The surface this nanobody covers belongs to an archaeal HTH arsR-type domain-containing protein. It takes in the target's N-terminal stretch, parts of its helices, and neighbouring strands and loops, mixing greasy side chains with charged ones.

Target sequence: MLTLSFSTLPELARLLSLLGNEQRLAVLGAITVEEKYAREIAEELGISRPLAAIYLRQLEKLGLAEGASLTSDEPPYLRRYYRAVPFEVVLNLDVITSLKRSKDETG

Starting nanobody: QLQLVESGGGLVQAGGSLRLSCTASGSTGSMGWFRQGPGKEREFVAYIGEAGSVKYYADSVKGRFTISRDNAKNTLYLQMNSLKSEDTAVYYCAARTLDGGFGYVWGKGTRVTVSS

This is the structural model for those sequences.
């Protein structure tokens, strides 16, 4: 379990904004125990495959999920599956007051 | 195939600072630093997500080390401040590929020696 670290308020706000989506949180929860394809996640959560793929890529770019591609000589030639990165977020007033508002405010 | 080349290692006195760099031959997913001290197993040091926002640190380096990346240059950094003799190790850059499995691609390492 790793505690997330932030340098600025915009970084924290970006994370919280992405996590502040019920479906995106459900996507993350669906891949916590085991690796899954976007199709499996979409079926489990009752959302479209394209939307699941978008949420997964967002989580991956943020660093809360990891994706891996499996290639095959038969269709589908390329599948991408995901697993969650174990993490902990500590959010309290000390954390918020310790972060820089922006680069301009560090001076 | 993705290649990673570390640089910036060397000899430094305790309390000093050192900045490691790792240049990737192409775009990567998440990246991290690991280290292996004398007679020890390789251990996690720091992790950064692909976008550069999410960062993790081992407890032993938190507050002293800062991980960052410049995706335009395909370069990962580790700023190491307040160095201790316990930080002496070979430091390895690691990266996830965007089109491969879950394993890391590893660099060859750069040695950091902290003298007391």
């Amino acid at each position: 379990m790793l505690t997330l670290s932030f340098s600025t308020l915009p970084e924290l706000a970006r994370l919280l904004s992405l996590l502040g989506n019920e479906q995106r949180l459900a996507v993350l929860g669906a891949i916590t125990v085991e690796e899954k394809y976007a199709r499996e996640i979409a079926e489990e959560l009752g959302i479209s495959r394209p939307l699941a793929a978008i949420y997964l890529r967002q989580l991956e770019k943020l660093g809360l999920a990891e994706g891996a591609s499996l290639t095959s000589d038969e269709p589908p030639y390329l599948r991408r599956y995901y697993r969650a990165v174990p993490f902990e977020v500590v959010l309290n007033l000390d954390v918020i007051t310790s972060l820089k508002r922006s680069k301009d405010e560090t001076g | 195939q993705l290649q990673l080349v570390e640089s910036g290692g060397g000899l430094v006195q305790a309390g000093g600072s050192l900045r490691l760099s790792c240049t990737a031959s192409g775009s990567t997913g998440s990246m991290g630093w690991f280290r292996q001290g004398p007679g020890k197993e390789r251990e996690f040091v720091a992790y950064i997500g692909e976008a550069g926002s999410v960062k993790y640190y081992a407890d032993s380096v938190k507050g002293r080390f800062t991980i960052s990346r410049d995706n335009a240059k395909n370069t990962l950094y580790l700023q190491m401040n307040s160095l201790k003799s316990e930080d002496t190790a070979v430091y390895y850059c690691a990266a996830r590929t965007l089109d491969g499995g879950f394993g890391y691609v590893w660099g060859k390492g750069t040695r950091v020696t902290v003298s007391s």

Numbering runs sequentially along each chain and follows no antibody scheme. All structures and changes in binding here are computed predictions, with no measurement to confirm them. Each mutant makes one swap in the binder and is compared with the best design so far.

## Mutant 1: Phe102Tyr

The binder's Phe102 nestles among target residues Glu35, Glu66, Gly67, Ala68, Tyr81 and Arg83. Does Phe102Tyr strengthen the binder's hold?

Result: No, predicted binding gets weaker, and the mutant has no reliable placement on the target. Tyrosine adds only a hydroxyl, so this site may lack the room or a hydrogen-bond partner for it.

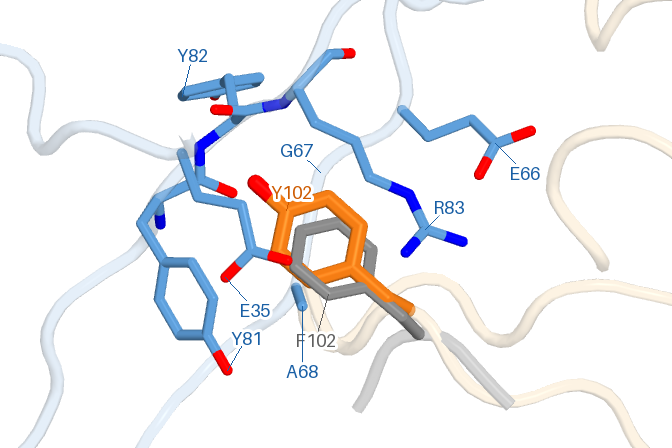
Phe102Tyr overlaid on the earlier pose, with the old side chain gray, the new one orange and target residues, including Glu35, Tyr81 and Arg83, blue. Dashes in these pictures mark polar contacts in a single prediction; the text goes by what most predictions agree on, which may be fewer bonds.

## Mutant 2: Tyr56Glu

Binder Tyr56 lies against a hydrophobic patch formed by the target's Leu2, Leu4, Val85 and Phe87. Does Tyr56Glu reduce affinity?

Result: Yes, computed affinity decreases, and no clear bound arrangement emerges. Glutamate probably loses the ring's packing while bringing a charge to a surface that cannot compensate for it.

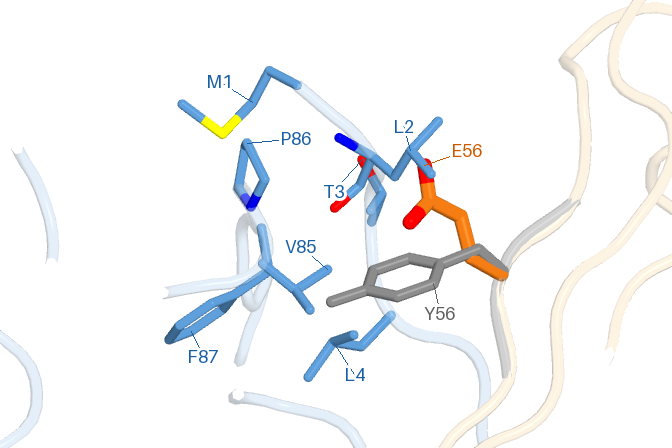
Tyr56Glu overlaid on the earlier pose, beside target Leu2, Leu4, Val85 and Phe87.

## Mutant 3: Glu50Arg

The binder's Glu50 forms a salt bridge with target Arg57 and leans on target Lys61. Is Glu50Arg a good idea or a bad one for binding?

Result: A bad idea; predicted binding drops. The binder's position becomes uncertain, plausibly because reversing the charge turns attraction to these two positive residues into repulsion.

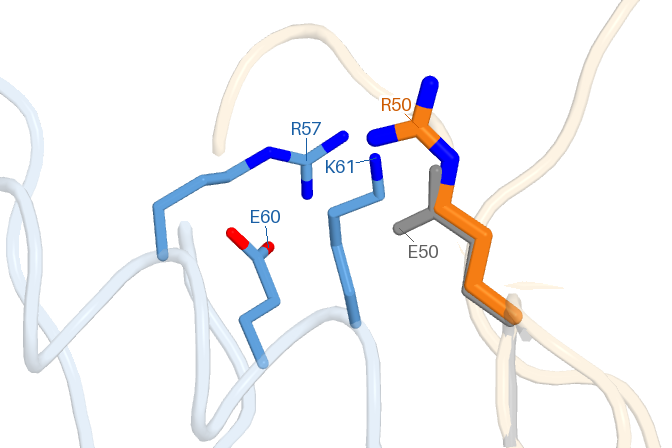
Glu50Arg overlaid on the earlier pose, near target Arg57, Glu60 and Lys61.

## Mutant 4: Lys55Gln

Binder Lys55 shares a backbone-to-backbone hydrogen bond with target Ser5. What would you expect Lys55Gln to do to target engagement?

Result: Engagement is predicted to weaken, with no dependable model of the complex. Glutamine could make the same backbone bond, so that contact does not explain the loss.

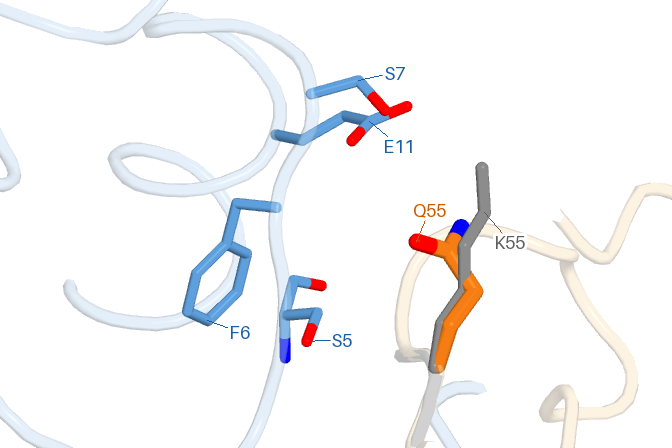
Lys55Gln overlaid on the earlier pose, with target Ser5, Phe6, Ser7 and Glu11.

## Mutant 5: Arg96Trp

The binder's Arg96 rests against target Glu66 and forms a salt bridge with it, but also sits near the target's positive Arg83. Does Arg96Trp tighten the grip?

Result: No, modelled binding weakens, and the docking is unresolved. Any relief from repulsion seems outweighed by losing the salt bridge or having to fit a bulky, rigid ring.

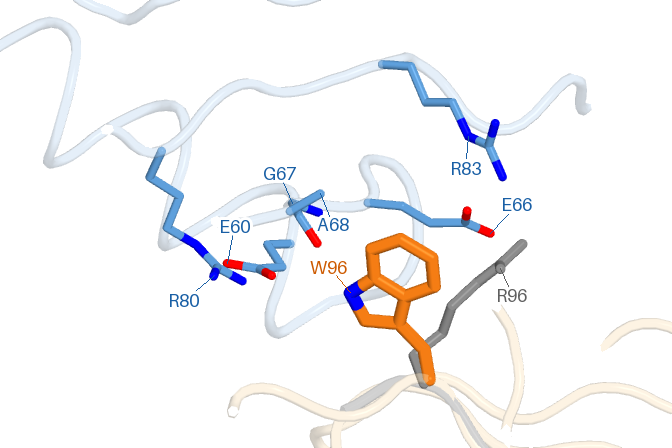
Arg96Trp overlaid on the earlier pose, near target Glu66, Gly67 and Arg83.

## Mutant 6: Lys55Val

Back to binder Lys55 and its backbone bond with target Ser5. Does Lys55Val lower affinity?

Result: Yes, predicted affinity falls, leaving no trustworthy structure to inspect. Valine generally suits an extended backbone, but like glutamine it removes a positive charge. That charge may matter through longer-range attraction, perhaps to the target's nearby Glu11.

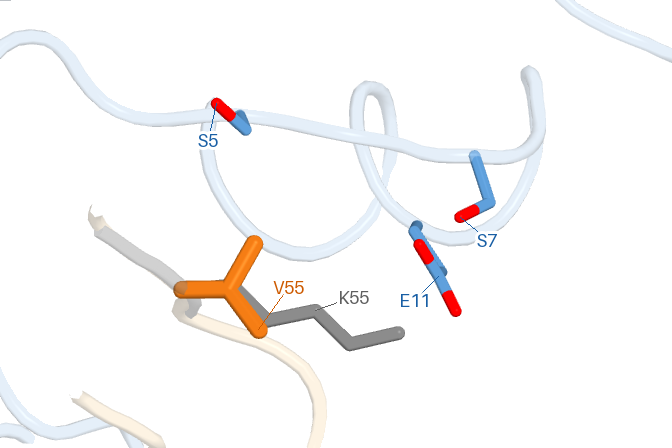
Lys55Val overlaid on the earlier pose, with target Ser5, Ser7 and Glu11.

## Mutant 7: Ser53His

Binder Ser53 only grazes the target's Ser5, Phe6, Glu11, Arg14 and Leu62. So, Ser53His: good idea or bad?

Result: Bad idea; binding is expected to drop. The mutant cannot be placed with confidence, so the cause is unclear, though histidine's polar ring may fit this space poorly.

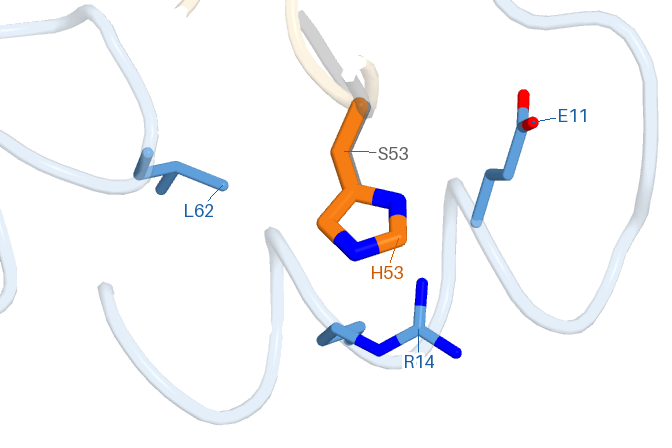
Ser53His overlaid on the earlier pose, beside target Glu11, Arg14 and Leu62.

## Mutant 8: Gly101Met

The binder's Gly101 makes glancing contact with target Ala68 and Ser69. What does Gly101Met mean for engagement?

Result: Weaker engagement is predicted, without a settled binding geometry. Glycine permits bends and close approaches that other residues resist, so methionine may distort or crowd the loop. The starting nanobody remains the best design so far.

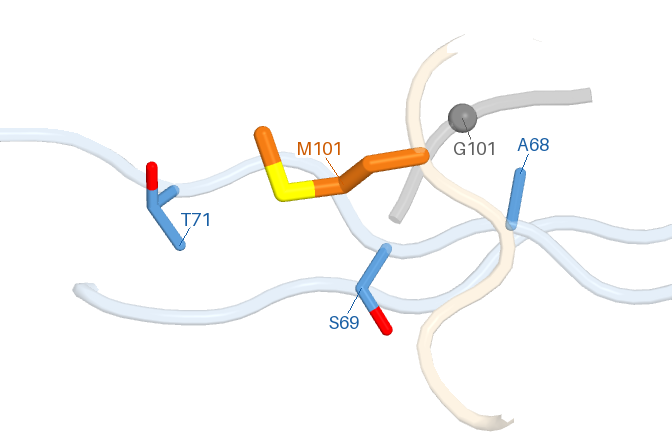
Gly101Met overlaid on the earlier pose, near target Ala68, Ser69 and Thr71.

## Mutant 9: Tyr56Phe

Binder Tyr56 covers the target's Leu2, Leu4, Val85 and Phe87. Does Tyr56Phe strengthen the hold on the target?

Result: Yes, predicted binding is far stronger, and the swap is carried forward. Phe56 contacts target Leu2, Thr3, Leu4 and Phe87. The gain comes even though binder Arg96 loses its salt bridge to target Glu66. The likely reason is that the greasy patch welcomes a ring, while tyrosine's hydroxyl is costly to pull away from water.

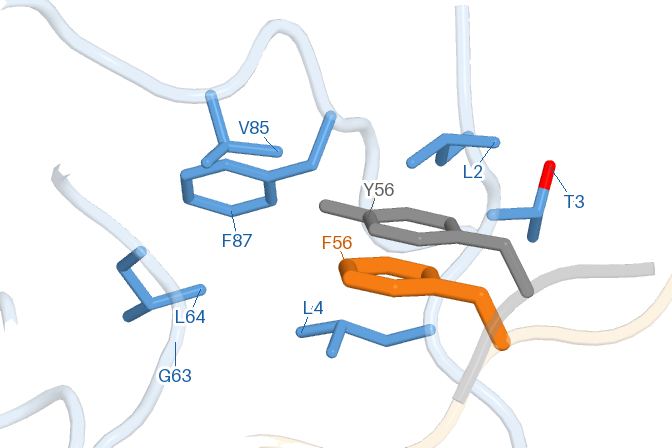
Tyr56Phe among target residues including Leu2, Thr3, Leu4 and Phe87.

## Mutant 10: Arg96Asn

In the best design so far, binder Arg96 lies against target Glu66 and hydrogen-bonds to the backbone of target Gly67. Does Arg96Asn reduce affinity?

Result: Yes, computed affinity falls sharply, and no convincing complex forms in the model. Asparagine can donate hydrogen bonds, but it is probably too short to reach the same partners.

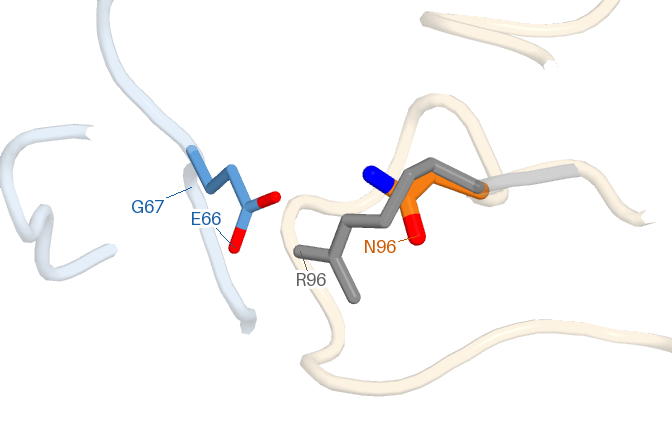
Arg96Asn overlaid on the earlier pose, with target Glu66 and Gly67.

## Mutant 11: Phe56Arg

The binder's Phe56 now sits on target Leu2, Thr3, Leu4 and Phe87. Is Phe56Arg a good or a bad move?

Result: A bad move; predicted binding drops steeply, and the binder's placement is unreliable. Both charges have now fared poorly here, which suggests that this patch needs a nonpolar partner.

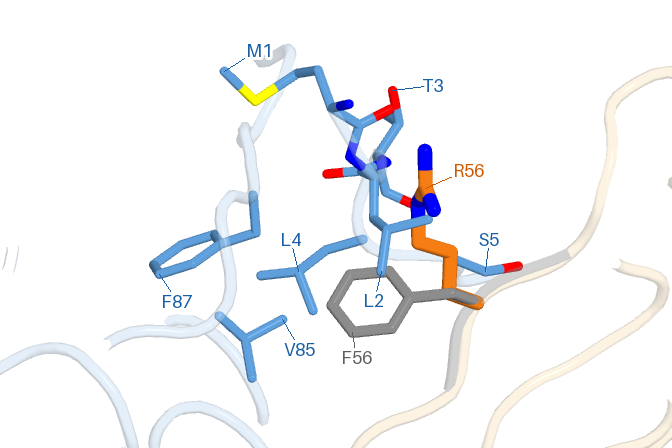
Phe56Arg overlaid on the earlier pose, beside target Leu2, Leu4, Val85 and Phe87.

## Mutant 12: Ser53Ile

In the current model, binder Ser53 just brushes the target's Leu15, Leu18 and Leu62. How do you expect Ser53Ile to affect engagement?

Result: Stronger engagement is predicted, so Ile53 is kept alongside Phe56. It presses against target Arg14 and Leu62. Elsewhere, binder Val54 gains contact with target Gly63, and binder Arg96 recovers its salt bridge to target Glu66. A branched hydrocarbon probably fills space that serine leaves empty, and suits leucine and the carbon stem of arginine better than histidine does.

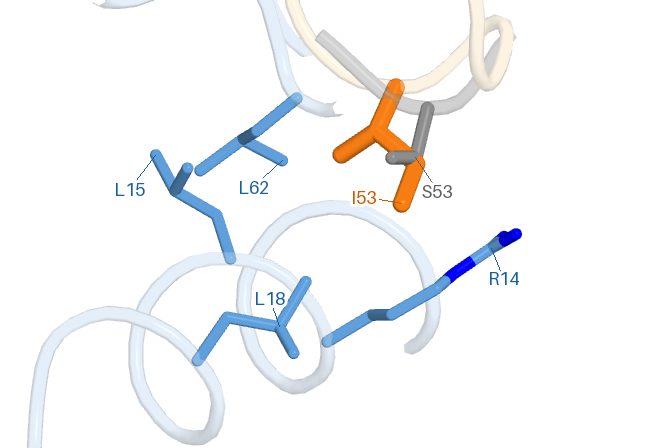
Ser53Ile with target Arg14, Leu15, Leu18 and Leu62.

## Mutant 13: Thr97Asp

Binder Thr97 has no consistent contact with the target. Does Thr97Asp strengthen binding?

Result: Yes, modelled binding strengthens, and Asp97 joins the best design so far. It makes no lasting contact either, so the interface contacts do not explain the gain. An effect on the loop's shape or the binder's overall charge is possible.

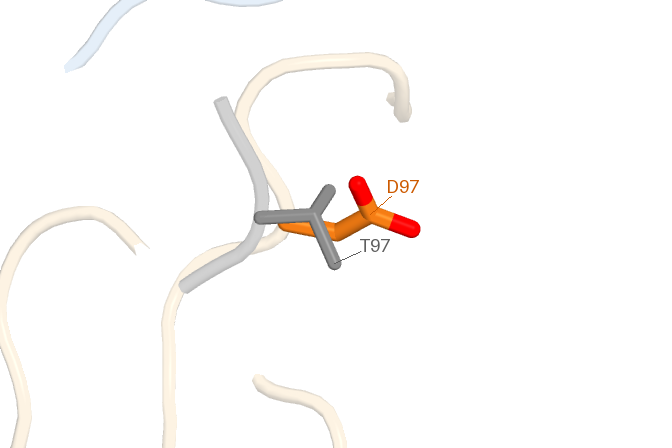
Thr97Asp, with no target residue close enough to be drawn.

## Mutant 14: Gly100Asp

The backbone of binder Gly100 hydrogen-bonds to that of target Ser69. Does Gly100Asp cost the binder affinity?

Result: Yes, predicted affinity decreases greatly. Asp100 loses the bond and finds no stable contact in its place. As at neighbouring position 101, the loop may need glycine's small size or flexibility to lie close to the target's strand.

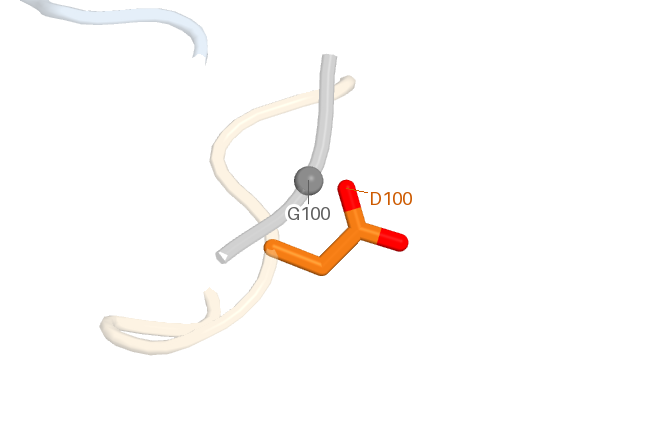
Gly100Asp, with no target residue near enough to appear.

## Mutant 15: Lys55Asp

Binder Lys55 still pairs with target Ser5 through the backbone. Lys55Asp: good idea or bad for binding?

Result: Bad idea; computed binding drops a long way. The backbone bond survives, although binder Tyr47 no longer nestles against target Gly63. Glutamine, valine and aspartate all remove the positive charge and all fare worse, which points to a role for that charge. Aspartate might also repel target Glu11.

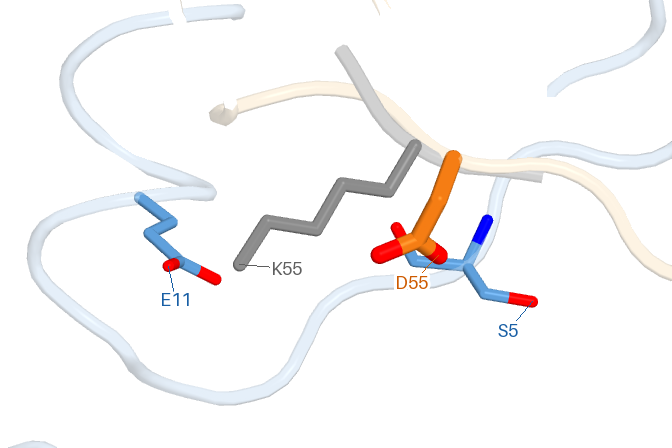
Lys55Asp beside target Ser5 and Glu11.

## Mutant 16: Phe102Asn

The ring of binder Phe102 is surrounded by target Glu35, Gly67, Ala68, Tyr81 and Arg83. What is your forecast for Phe102Asn?

Result: Much weaker engagement is predicted. Asn102 keeps only Ala68 of those partners and hydrogen-bonds to the backbone of target Ser69. Binder Tyr104 gains a hydrogen bond to target Glu66, but binder Leu98 and Gly100 lose their backbone bonds to target Arg80 and Ser69, respectively. The ring appears to anchor the whole loop in a way the new polar contacts cannot.

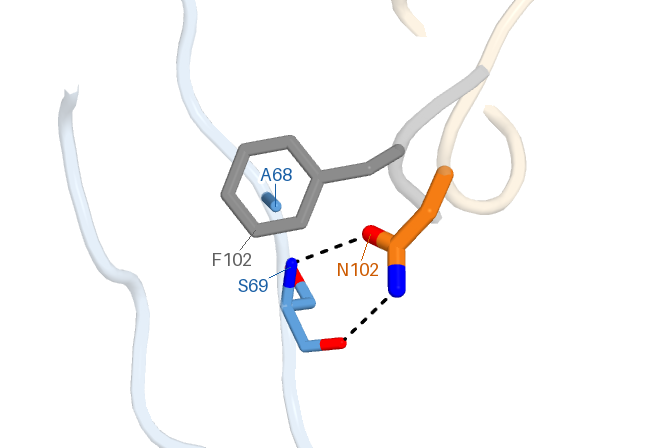
Phe102Asn near target Ala68 and Ser69, with the old binder overlaid on the new pose.

## Mutant 17: Phe56Tyr

With Ile53 and Asp97 in the binder, its Phe56 touches target Leu2, Thr3, Leu4, Val85 and Phe87. Does Phe56Tyr improve the hold in this setting?

Result: No, predicted binding gets weaker. Tyr56 keeps the hydrophobic partners but loses target Thr3, and binder Tyr47 loses its packing against target Gly63. Phenylalanine outranks tyrosine in both backgrounds, supporting the idea that the hydroxyl is a burden here.

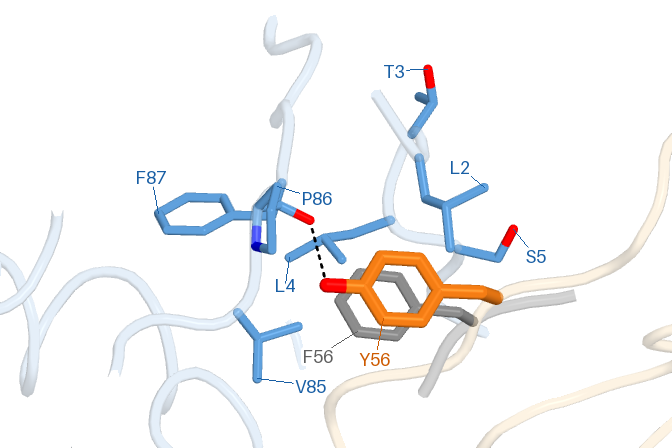
Phe56Tyr among target residues including Leu2, Thr3, Leu4, Val85 and Phe87.

## Mutant 18: Arg96Tyr

Binder Arg96 lies along target Glu66, forms a salt bridge with it and hydrogen-bonds to the backbone of target Gly67. Does Arg96Tyr reduce affinity?

Result: Yes, expected affinity is far lower. Tyr96 touches both residues and keeps the bond to Gly67, while binder Tyr104 gains packing and a hydrogen bond with target Glu66. The salt bridge is gone, however. Taken with tryptophan and asparagine, this suggests that the site favors arginine's combination of reach and positive charge.

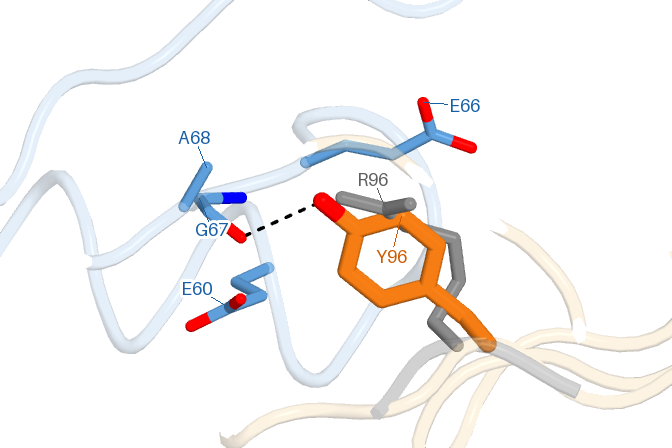
Arg96Tyr with target Glu60, Glu66, Gly67 and Ala68.

## The design and its interface

The best design overall is mutant 13, which carries Ser53Ile/Tyr56Phe/Thr97Asp. It is predicted to bind far better than the starting nanobody, and its interface is modelled with confidence.

Final sequence: QLQLVESGGGLVQAGGSLRLSCTASGSTGSMGWFRQGPGKEREFVAYIGEAGIVKFYADSVKGRFTISRDNAKNTLYLQMNSLKSEDTAVYYCAARDLDGGFGYVWGKGTRVTVSS

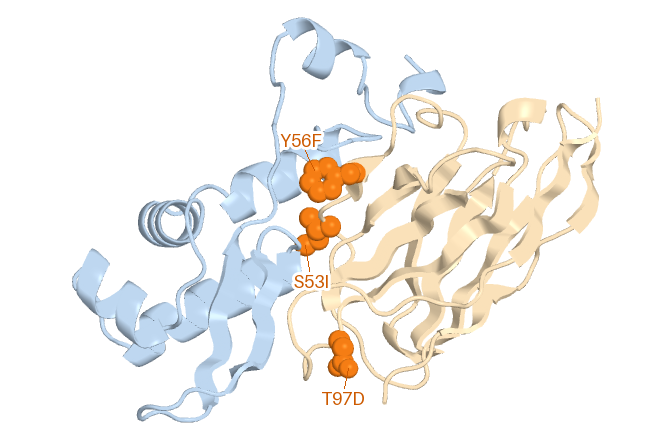
The whole final complex, with the target pale blue, the binder pale orange and the Ser53Ile/Tyr56Phe/Thr97Asp side chains as orange spheres.

So what does this target want? The predictions favor two plain aromatic rings on the binder: Phe56 on the target's Leu2, Leu4, Val85 and Phe87 patch, and Phe102 against the strands around target Ala68 and Tyr81. At binder position 53, they favor a branched hydrophobic side chain that reaches target Arg14 and Leu62.

They also favor matched charges, with binder Glu50 facing target Arg57 and binder Arg96 facing target Glu66. The binder's Lys55 and Asp97 are preferred too, for reasons that direct contacts leave open. Backbone hydrogen bonds complete the modelled interface, including those from binder Ala51, Lys55, Leu98 and Gly100 to target Lys61, Ser5, Arg80 and Ser69, respectively.

On the same predictions, a binder should avoid polar replacements for either phenylalanine, even tyrosine, as well as histidine at 53 and the removal or reversal of charge at 50, 55 or 96. Positions 100 and 101, where the binder's loop runs close to the target, look best left as glycine.